# Tuning a nanobody against AP complex subunit sigma

The target is AP complex subunit sigma from Neopterygii, and the binder is a 125-residue nanobody. All structures and outcomes here are computed predictions, untested by experiment.

Target sequence: PALPTSVSHMYHRESRRSLQKNMIKFFLMVNKQGQTRLSKYYEHLDIQKRMYLEAEVIKNCLSRRKEECSFVEYKDFKLIYRQYAALFIVVGVDDTENELAVYELIQNFVEVLDKYFSRVSELDIMFNLEKVHIILDEIILNGRIVETNKNRILAPLLALDKMAERSEAVWNYLVLNRINLT

Starting nanobody: DVQLVESGGGLVQPGGSLRLSCAASGRLFGIYWTGWFRQAPGKAREFVVAISIFDYIVDAVSLEGRFTISRDNAKNTVYLQINSLRPEDTAVYYCASRPFGGPGGRNPGEQFQYWGQGTLVTVSS

Predicted starting complex, target first:
């Protein structure tokens, strides 16, 4: 499929004075069966509210027909979603100016995963969730898009891979501490 | 350098229960996922369930929650509790493990690096 240039989009967005209002609230990966494979929240929600929100979001996105718009109003959020084979990626935002940037972010995220995993599968995500979170955290910081260049996004993870080649203990320590901090 | 030994298989009646054990030995540093596969006669090996060192669990959707995985780090052992056994659960059950940053692939088996010899479970009346 055609891949829009996320660098051009990100550069335009960062030059606007409203970049600080580009607030992503959550990022979800869900399979066709409604199981959440990854969730990241950029504002605090207690666990019951997260579970309820995820159930409602999944219901609204999975019930839509293929030809329907990928932008959905849901209460006080706007949902942007894209389907990639067996997975849906759903992003909640509160600022409509960011819809196209978020739509492009979803594509860029998948392209980075494809670059790292050589045609990423759901199983790659399930068994390497810590690495997927490292990639996501290079793209989104505190609900804001902060990096779109695929090589820069992957550089920290590739460095960690090299450290694991040289010292498994260092790699394990860094990964365990990162997982525990999320 | 990692050895996995399954035990606990046997003959059981439908509706019964069985607990399989997977004892690990050798160089265990860096092993992050351990799980179970099964292979029925004449069929491809299929994924059942896996558990991580952080107690994350991934299971096959089709198994209806009848399979429960747990681990005992002090004994380096992972268990598979199989409940409400059915004749179609008859298979050789394999333990498998994967190091942190292990291999990838589109088939579940390609995600796992180390394999046990298997233990046979037979469900018949």
């Amino acid at each position: 499929p055609a891949l829009p240039t996320s660098v051009s989009h990100m550069y335009h967005r960062e030059s606007r004075r409203s970049l600080q209002k580009n607030m992503i609230k959550f990022f979800l990966m869900v399979n066709k069966q409604g199981q959440t494979r990854l969730s990241k929240y950029y504002e605090h929600l207690d666990i019951q509210k997260r579970m309820y929100l995820e159930a409602e979001v999944i219901k609204n996105c999975l019930s839509r027909r293929k030809e329907e718009c990928s932008f959905v109003e849901y209460k006080d959020f706007k949902l942007i979603y894209r389907q990639y084979a067996a997975l849906f990626i759903v992003v909640g935002v509160d600022d409509t100016e960011n819809e196209l940037a978020v739509y492009e972010l979803i594509q860029n995220f998948v392209e980075v995963l494809d670059k790292y995993f050589s045609r990423v599968s759901e199983l790659d995500i399930m068994f390497n969730l810590e690495k997927v979170h490292i990639i996501l955290d290079e793209i989104i910081l505190n609900g804001r898009i902060v990096e779109t260049n695929k090589n820069r996004i992957l550089a920290p993870l590739l460095a960690l891979d090299k450290m694991a080649e040289r010292s498994e203990a260092v790699w394990n320590y860094l990964v365990l501490n990162r997982i525990n901090l999320t | 350098d990692v050895q996995l030994v399954e035990s606990g298989g046997g003959l059981v009646q439908p509706g019964g229960s069985l607990r399989l054990s997977c004892a690990a030995s050798g160089r265990l540093f860096g092993i992050y996922w351990t799980g179970w596969f099964r292979q029925a006669p004449g069929k491809a090996r299929e994924f059942v369930v896996a558990i991580s060192i952080f107690d994350y669990i991934v299971d096959a959707v089709s198994l209806e929650g009848r399979f429960t995985i747990s681990r005992d780090n002090a004994k380096n052992t992972v268990y598979l509790q199989i409940n409400s056994l059915r004749p179609e659960d008859t298979a050789v059950y394999y333990c498998a493990s994967r190091p942190f940053g292990g291999p990838g692939g589109r088939n579940p088996g390609e995600q796992f690096q180390y394999w046990g010899q298997g233990t046979l479970v037979t469900v018949s009346s």

Numbering runs sequentially along each chain, without an antibody scheme. The binder residues named here are numbered 112 or lower, and the target residues 117 or higher.

The starting design gathers around the target's helical Phe127, touching it with Trp33 of CDR1, framework Phe47, Ala50 of CDR2, and Arg98, Gln111 and Phe112 of CDR3. The binder's Phe29, Phe54 and Phe100 meet a second target stretch, from Trp171 to Ile179, while its Arg27 forms a salt bridge with Glu168. This design is the first reference, and any mutant that beats the reference replaces it.

## 1. Glutamate in place of Phe54

Predicted affinity after this CDR2 change is sharply reduced. The phenyl ring lies against the target's Leu176 and Ile179, greasy neighbours that probably suit a carboxylate poorly. The mutant cannot be placed reliably on the target.

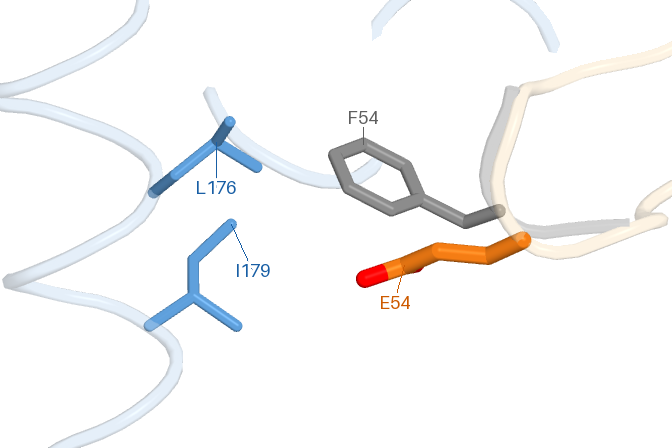
Glutamate (orange) in place of Phe54 (gray), with target Leu176 and Ile179 (blue). The close-ups each come from a single predicted structure, whose polar contacts are dashed; the discussion ignores those that don't recur across predictions.

## 2. Histidine in place of Phe100

With histidine at this CDR3 position, predicted binding falls. Phenylalanine rests on the target's Trp171 and Val175, whereas histidine hydrogen-bonds to Glu130 in a shifted pose. The polar contact apparently fails to repay the lost hydrophobic packing.

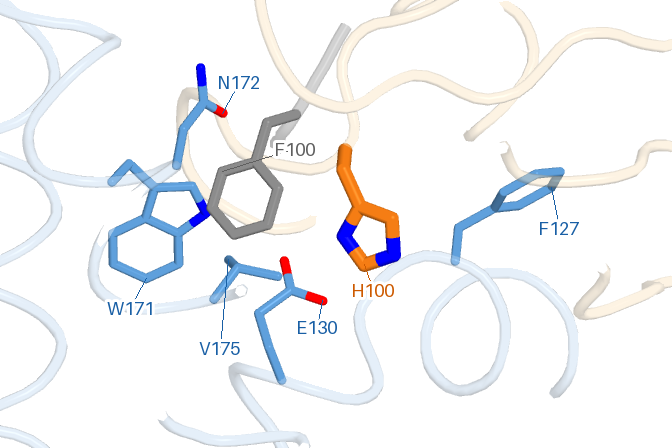
Histidine in place of Phe100, with target Glu130, Trp171 and Val175.

## 3. Isoleucine in place of Phe100

The isoleucine mutant is predicted to be a much weaker binder than the reference. It has no dependable pose to inspect. Hydrophobicity alone seems insufficient beside the target's Trp171, where a flat ring may fit better than a branched chain.

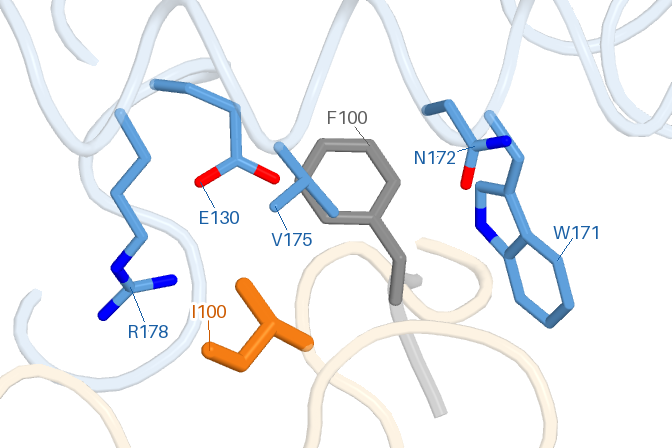
Isoleucine in place of Phe100, with target Trp171 and Val175.

## 4. Leucine in place of Gly105

The complex bearing this CDR3 change is expected to be far looser. The glycine backbone hydrogen-bonds to the target's Asp124, and a bulky side chain may prevent the loop from making that approach. Where the mutant sits is uncertain.

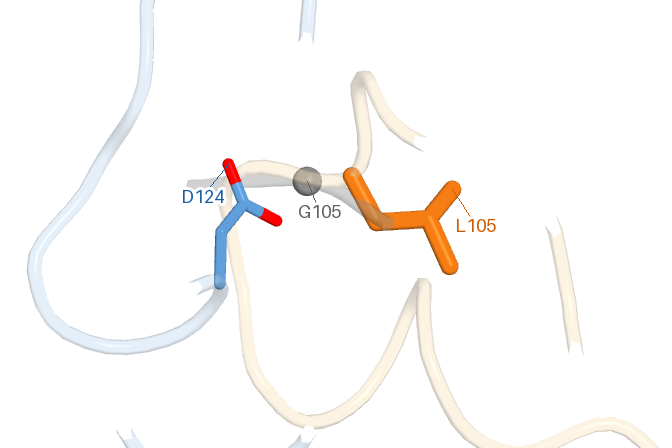
Leucine in place of Gly105, overlaid on the reference pose, with target Asp124.

## 5. Proline in place of Arg106

This CDR3 change is a predicted improvement, and the mutant becomes the reference. Arginine touches the target's Arg119 and hydrogen-bonds to its backbone, but brings two positive charges together. Proline only grazes Ser121 and Leu123, so relief from repulsion is a plausible cause.

The pose also shifts. The binder's Arg27 gains a hydrogen bond to the Glu165 backbone and its Phe29 reaches Ser167 and Trp171, while Phe100 leaves Val175.

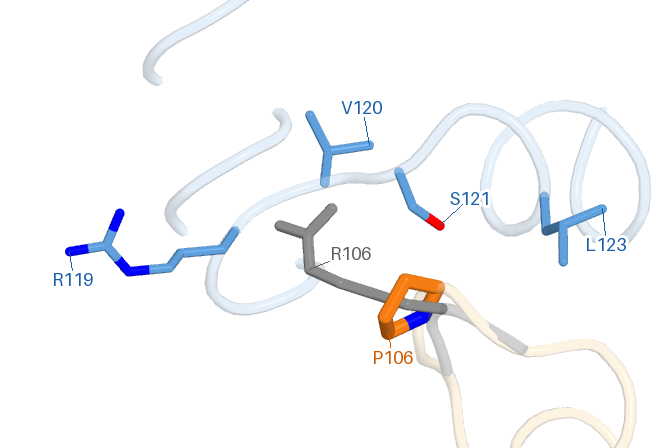
Proline in place of Arg106, with target Arg119, Ser121 and Leu123.

## 6. Glutamate in place of Phe54, with Pro106

Modelled affinity after this change is greatly reduced. In the new reference, Phe54 spans the target's Glu130, Val175, Arg178 and Ile179. Glutamate keeps only Ile179 as the binder moves, suggesting that it cannot replace the ring's broad surface.

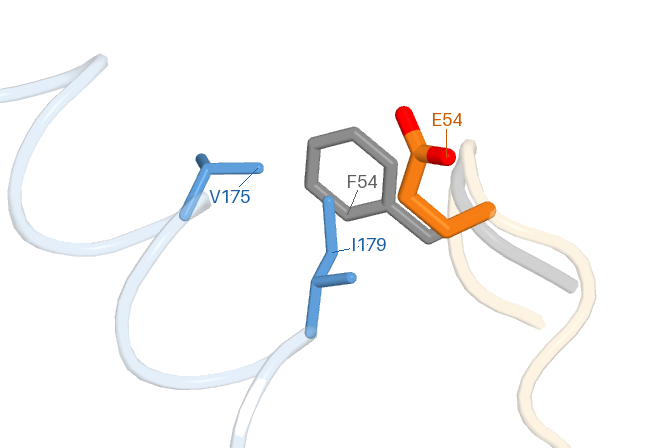
Glutamate in place of Phe54, with the reference overlaid on the new pose beside target Val175 and Ile179.

## 7. Proline in place of Phe100

With proline here, computed binding drops steeply. Phe100 now nestles against the target's Lys131, Leu160 and Trp171, and its backbone hydrogen-bonds to Lys131. Proline, smaller and more constrained, retains only the Trp171 contact.

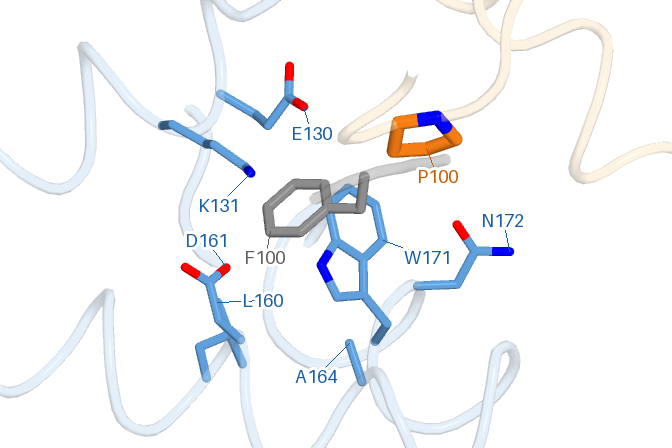
Proline in place of Phe100, with target Lys131, Leu160 and Trp171.

## 8. Leucine in place of Pro108

This CDR3 mutant is modelled as by far the weaker binder. Leucine keeps proline's contact with the target's Leu123 and adds Phe127, but the pose moves, costing the binder's Arg27 and Arg98 their hydrogen bonds to the target backbone. Proline's rigidity may matter more than extra packing.

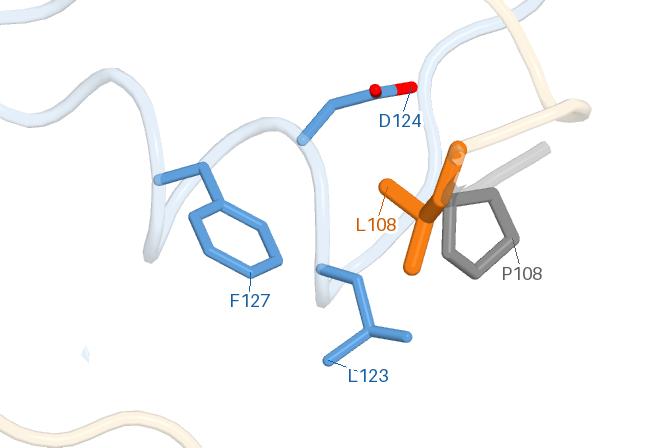
Leucine in place of Pro108, with the reference overlaid on the new pose beside target Leu123 and Phe127.

## 9. Glycine in place of Phe54

The complex with glycine here is predicted to be much looser. The ring's contacts with the target's Glu130, Val175, Arg178 and Ile179 vanish, and nothing lasting replaces them. Since glycine adds no charge, losing the ring appears costly in itself.

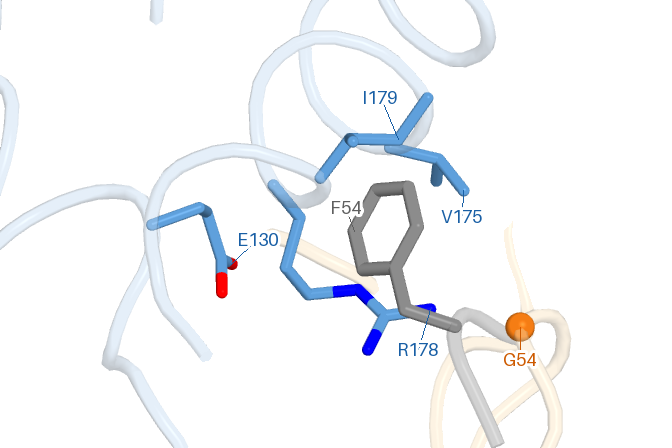
Glycine in place of Phe54, with target Glu130, Val175, Arg178 and Ile179.

## 10. Asparagine in place of Phe100

Asparagine is a large predicted setback. It still touches the target's Trp171 but loses Lys131 and Leu160. Among the replacements tried here, only aromatic histidine avoids a severe penalty, albeit on an earlier reference, which hints that this site prefers an aromatic ring.

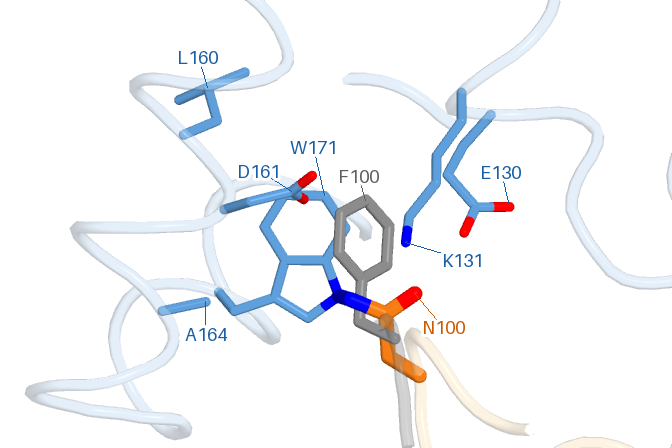
Asparagine in place of Phe100, with target Lys131, Leu160 and Trp171.

## 11. Aspartate in place of Phe54

Expected affinity after this change is much lower. The pose shifts, and of the ring's target partners aspartate holds only Ile179. An acid might seem a match for Arg178, but no such salt bridge appears, and nearby Glu130 may repel it.

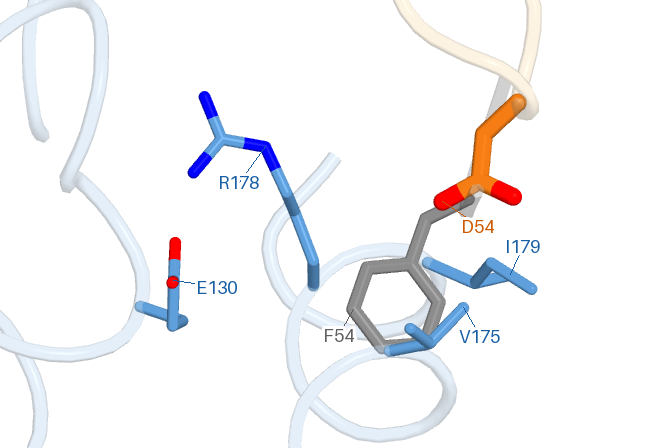
Aspartate in place of Phe54, with target Glu130, Arg178 and Ile179.

## 12. Proline in place of Gly104

With proline at this CDR3 position, modelled binding falls. Glycine brushes the target's Asp124, and proline adds only a glancing touch on Phe117. Perhaps because the loop stiffens, the binder shifts, losing the Arg27 bond to Glu165 and the Phe29 contact with Ser167.

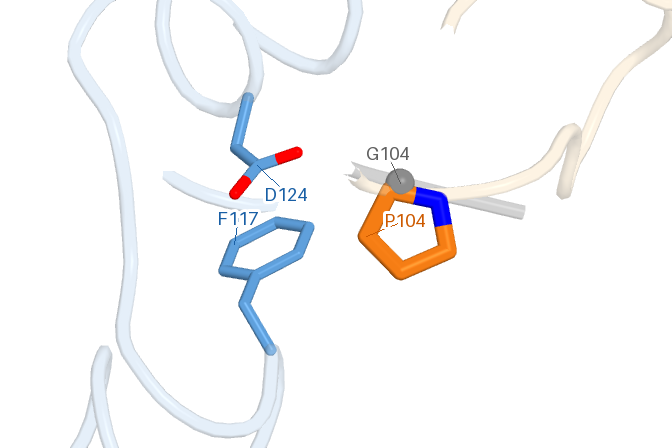
Proline in place of Gly104, with target Phe117 and Asp124.

## 13. Valine in place of Gly104

The valine mutant is predicted to be the stronger binder and becomes the reference, retaining Pro106. Where glycine only skims Asp124, valine settles against the target's Phe117. This hydrophobic contact seems to outweigh losses elsewhere, including the binder's Phe54 contact with Ile179 and its Gly105 hydrogen bond to Ser121.

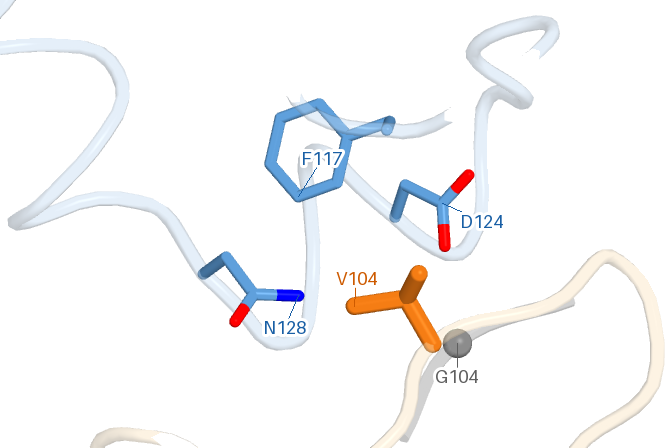
Valine in place of Gly104, with target Phe117 and Asp124.

## 14. Glutamate in place of Phe54, with Val104 and Pro106

The modelled complex is far looser than with the reference. Phenylalanine covers the target's Glu130, Val175 and Arg178, while glutamate finds no stable partner and the pose moves. The gains in CDR3 apparently cannot compensate for this ring.

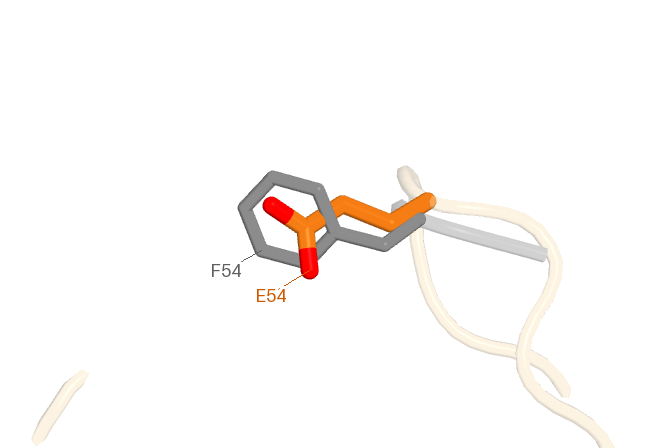
Glutamate in place of Phe54, with the reference overlaid on the new pose.

## 15. Serine in place of Gly30

This CDR1 change is expected to be a major setback. Glycine lightly touches the target's Trp171, whereas serine hydrogen-bonds to Glu168. Next door, however, the binder's Phe29 loses Arg166, Ser167 and Trp171, probably too high a price for the new bond.

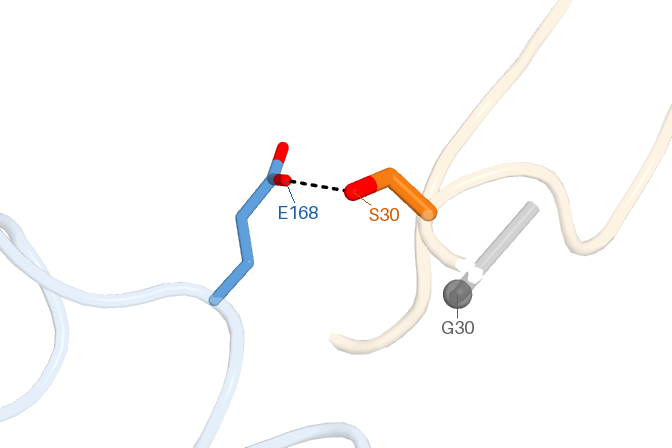
Serine in place of Gly30, with the reference overlaid on the new pose beside target Glu168.

## 16. Serine in place of Phe29

Predicted affinity after this CDR1 change is heavily reduced. The ring lies across the target from Glu165 to Glu168 and against Trp171, while serine scarcely reaches Glu168 and Asn172. The binder shifts and its Ile53 and Phe54 lose Val175, suggesting that Phe29 helps position CDR2 too.

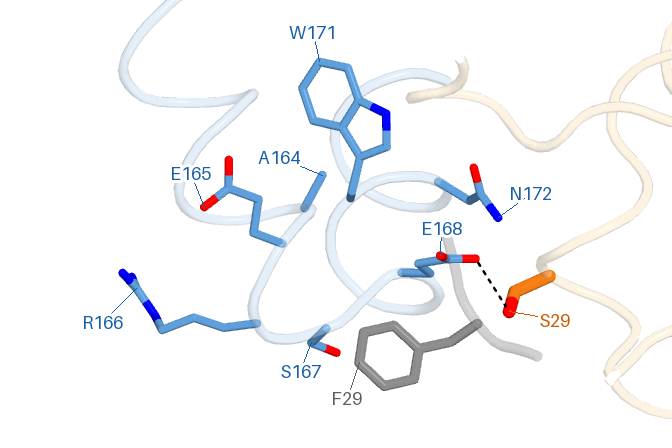
Serine in place of Phe29, with target Glu165 to Glu168, Trp171 and Asn172.

## 17. Glutamate in place of Tyr32

With glutamate at this CDR1 position, computed binding plunges. Tyrosine leans on the target's Asn128 and Glu130 and hydrogen-bonds to the latter. Glutamate gives up those contacts and sets a negative charge beside Glu130, likely adding repulsion.

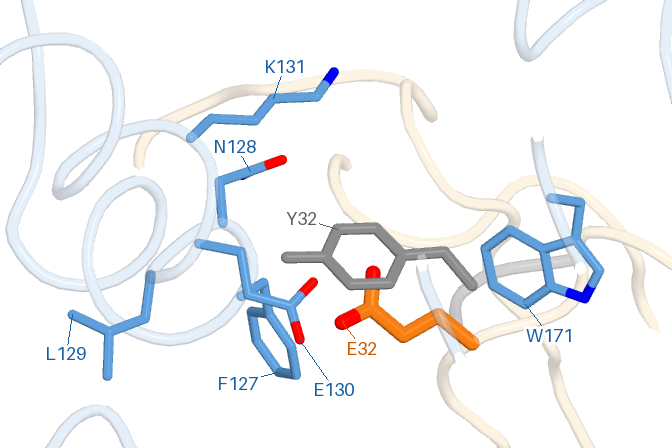
Glutamate in place of Tyr32, with target Asn128 and Glu130.

## 18. Leucine in place of Pro99

This CDR3 change is a predicted improvement and is kept. Neither residue touches the target consistently, so direct contacts do not explain the gain. The effect may be indirect, since the binder's Ala50 regains Phe127 and its Asp55 forms a salt bridge with Arg178.

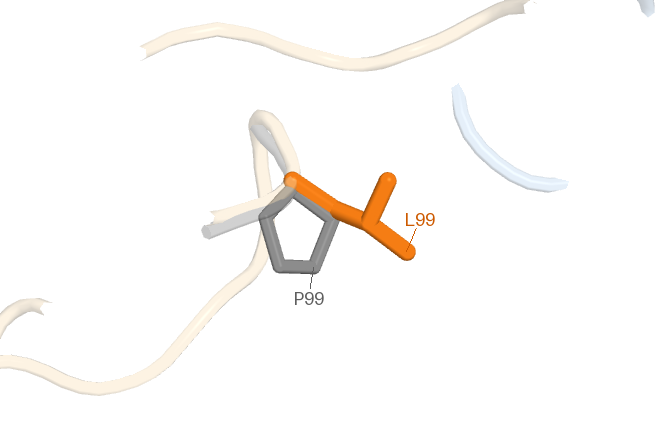
Leucine in place of Pro99.

## The final design

The best design carries leucine in place of Pro99, valine in place of Gly104 and proline in place of Arg106. It is predicted to bind far better than the start, with a confidently modelled interface.

Final nanobody: DVQLVESGGGLVQPGGSLRLSCAASGRLFGIYWTGWFRQAPGKAREFVVAISIFDYIVDAVSLEGRFTISRDNAKNTVYLQINSLRPEDTAVYYCASRLFGGPVGPNPGEQFQYWGQGTLVTVSS

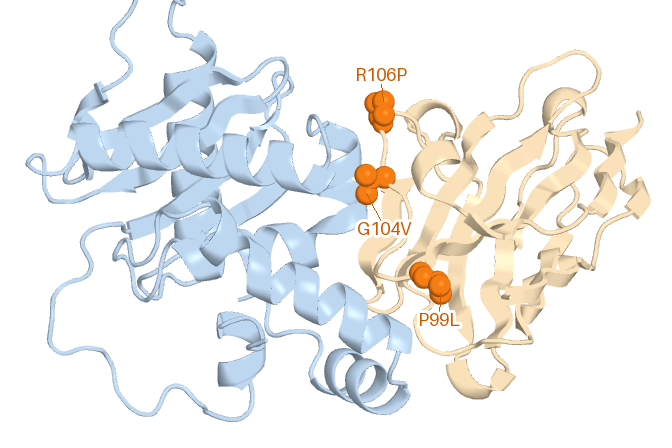
The final complex, with the target pale blue, the binder pale orange and the changed side chains as orange spheres.

## What this target wants

The predictions favor a binder that surrounds the target's Phe127 with aromatic side chains, here Trp33, Phe47 and Phe112, though these positions were not varied. They also favor binder rings farther out: Phe29 and Phe100 against Trp171, Phe54 against Val175 and Arg178, and Tyr32 hydrogen-bonded to Glu130.

In CDR3, the preferred choices are valine at 104 to reach the target's Phe117, uncharged proline over arginine at 106 near Arg119, and leucine at 99. The binder's Gly30, Gly105 and Pro108 look worth keeping, probably for loop shape.

The predictions disfavor acids at binder positions 32 and 54, and every tested replacement of Phe29, Phe54 or Phe100. They also argue against gaining one contact at the cost of established contacts elsewhere.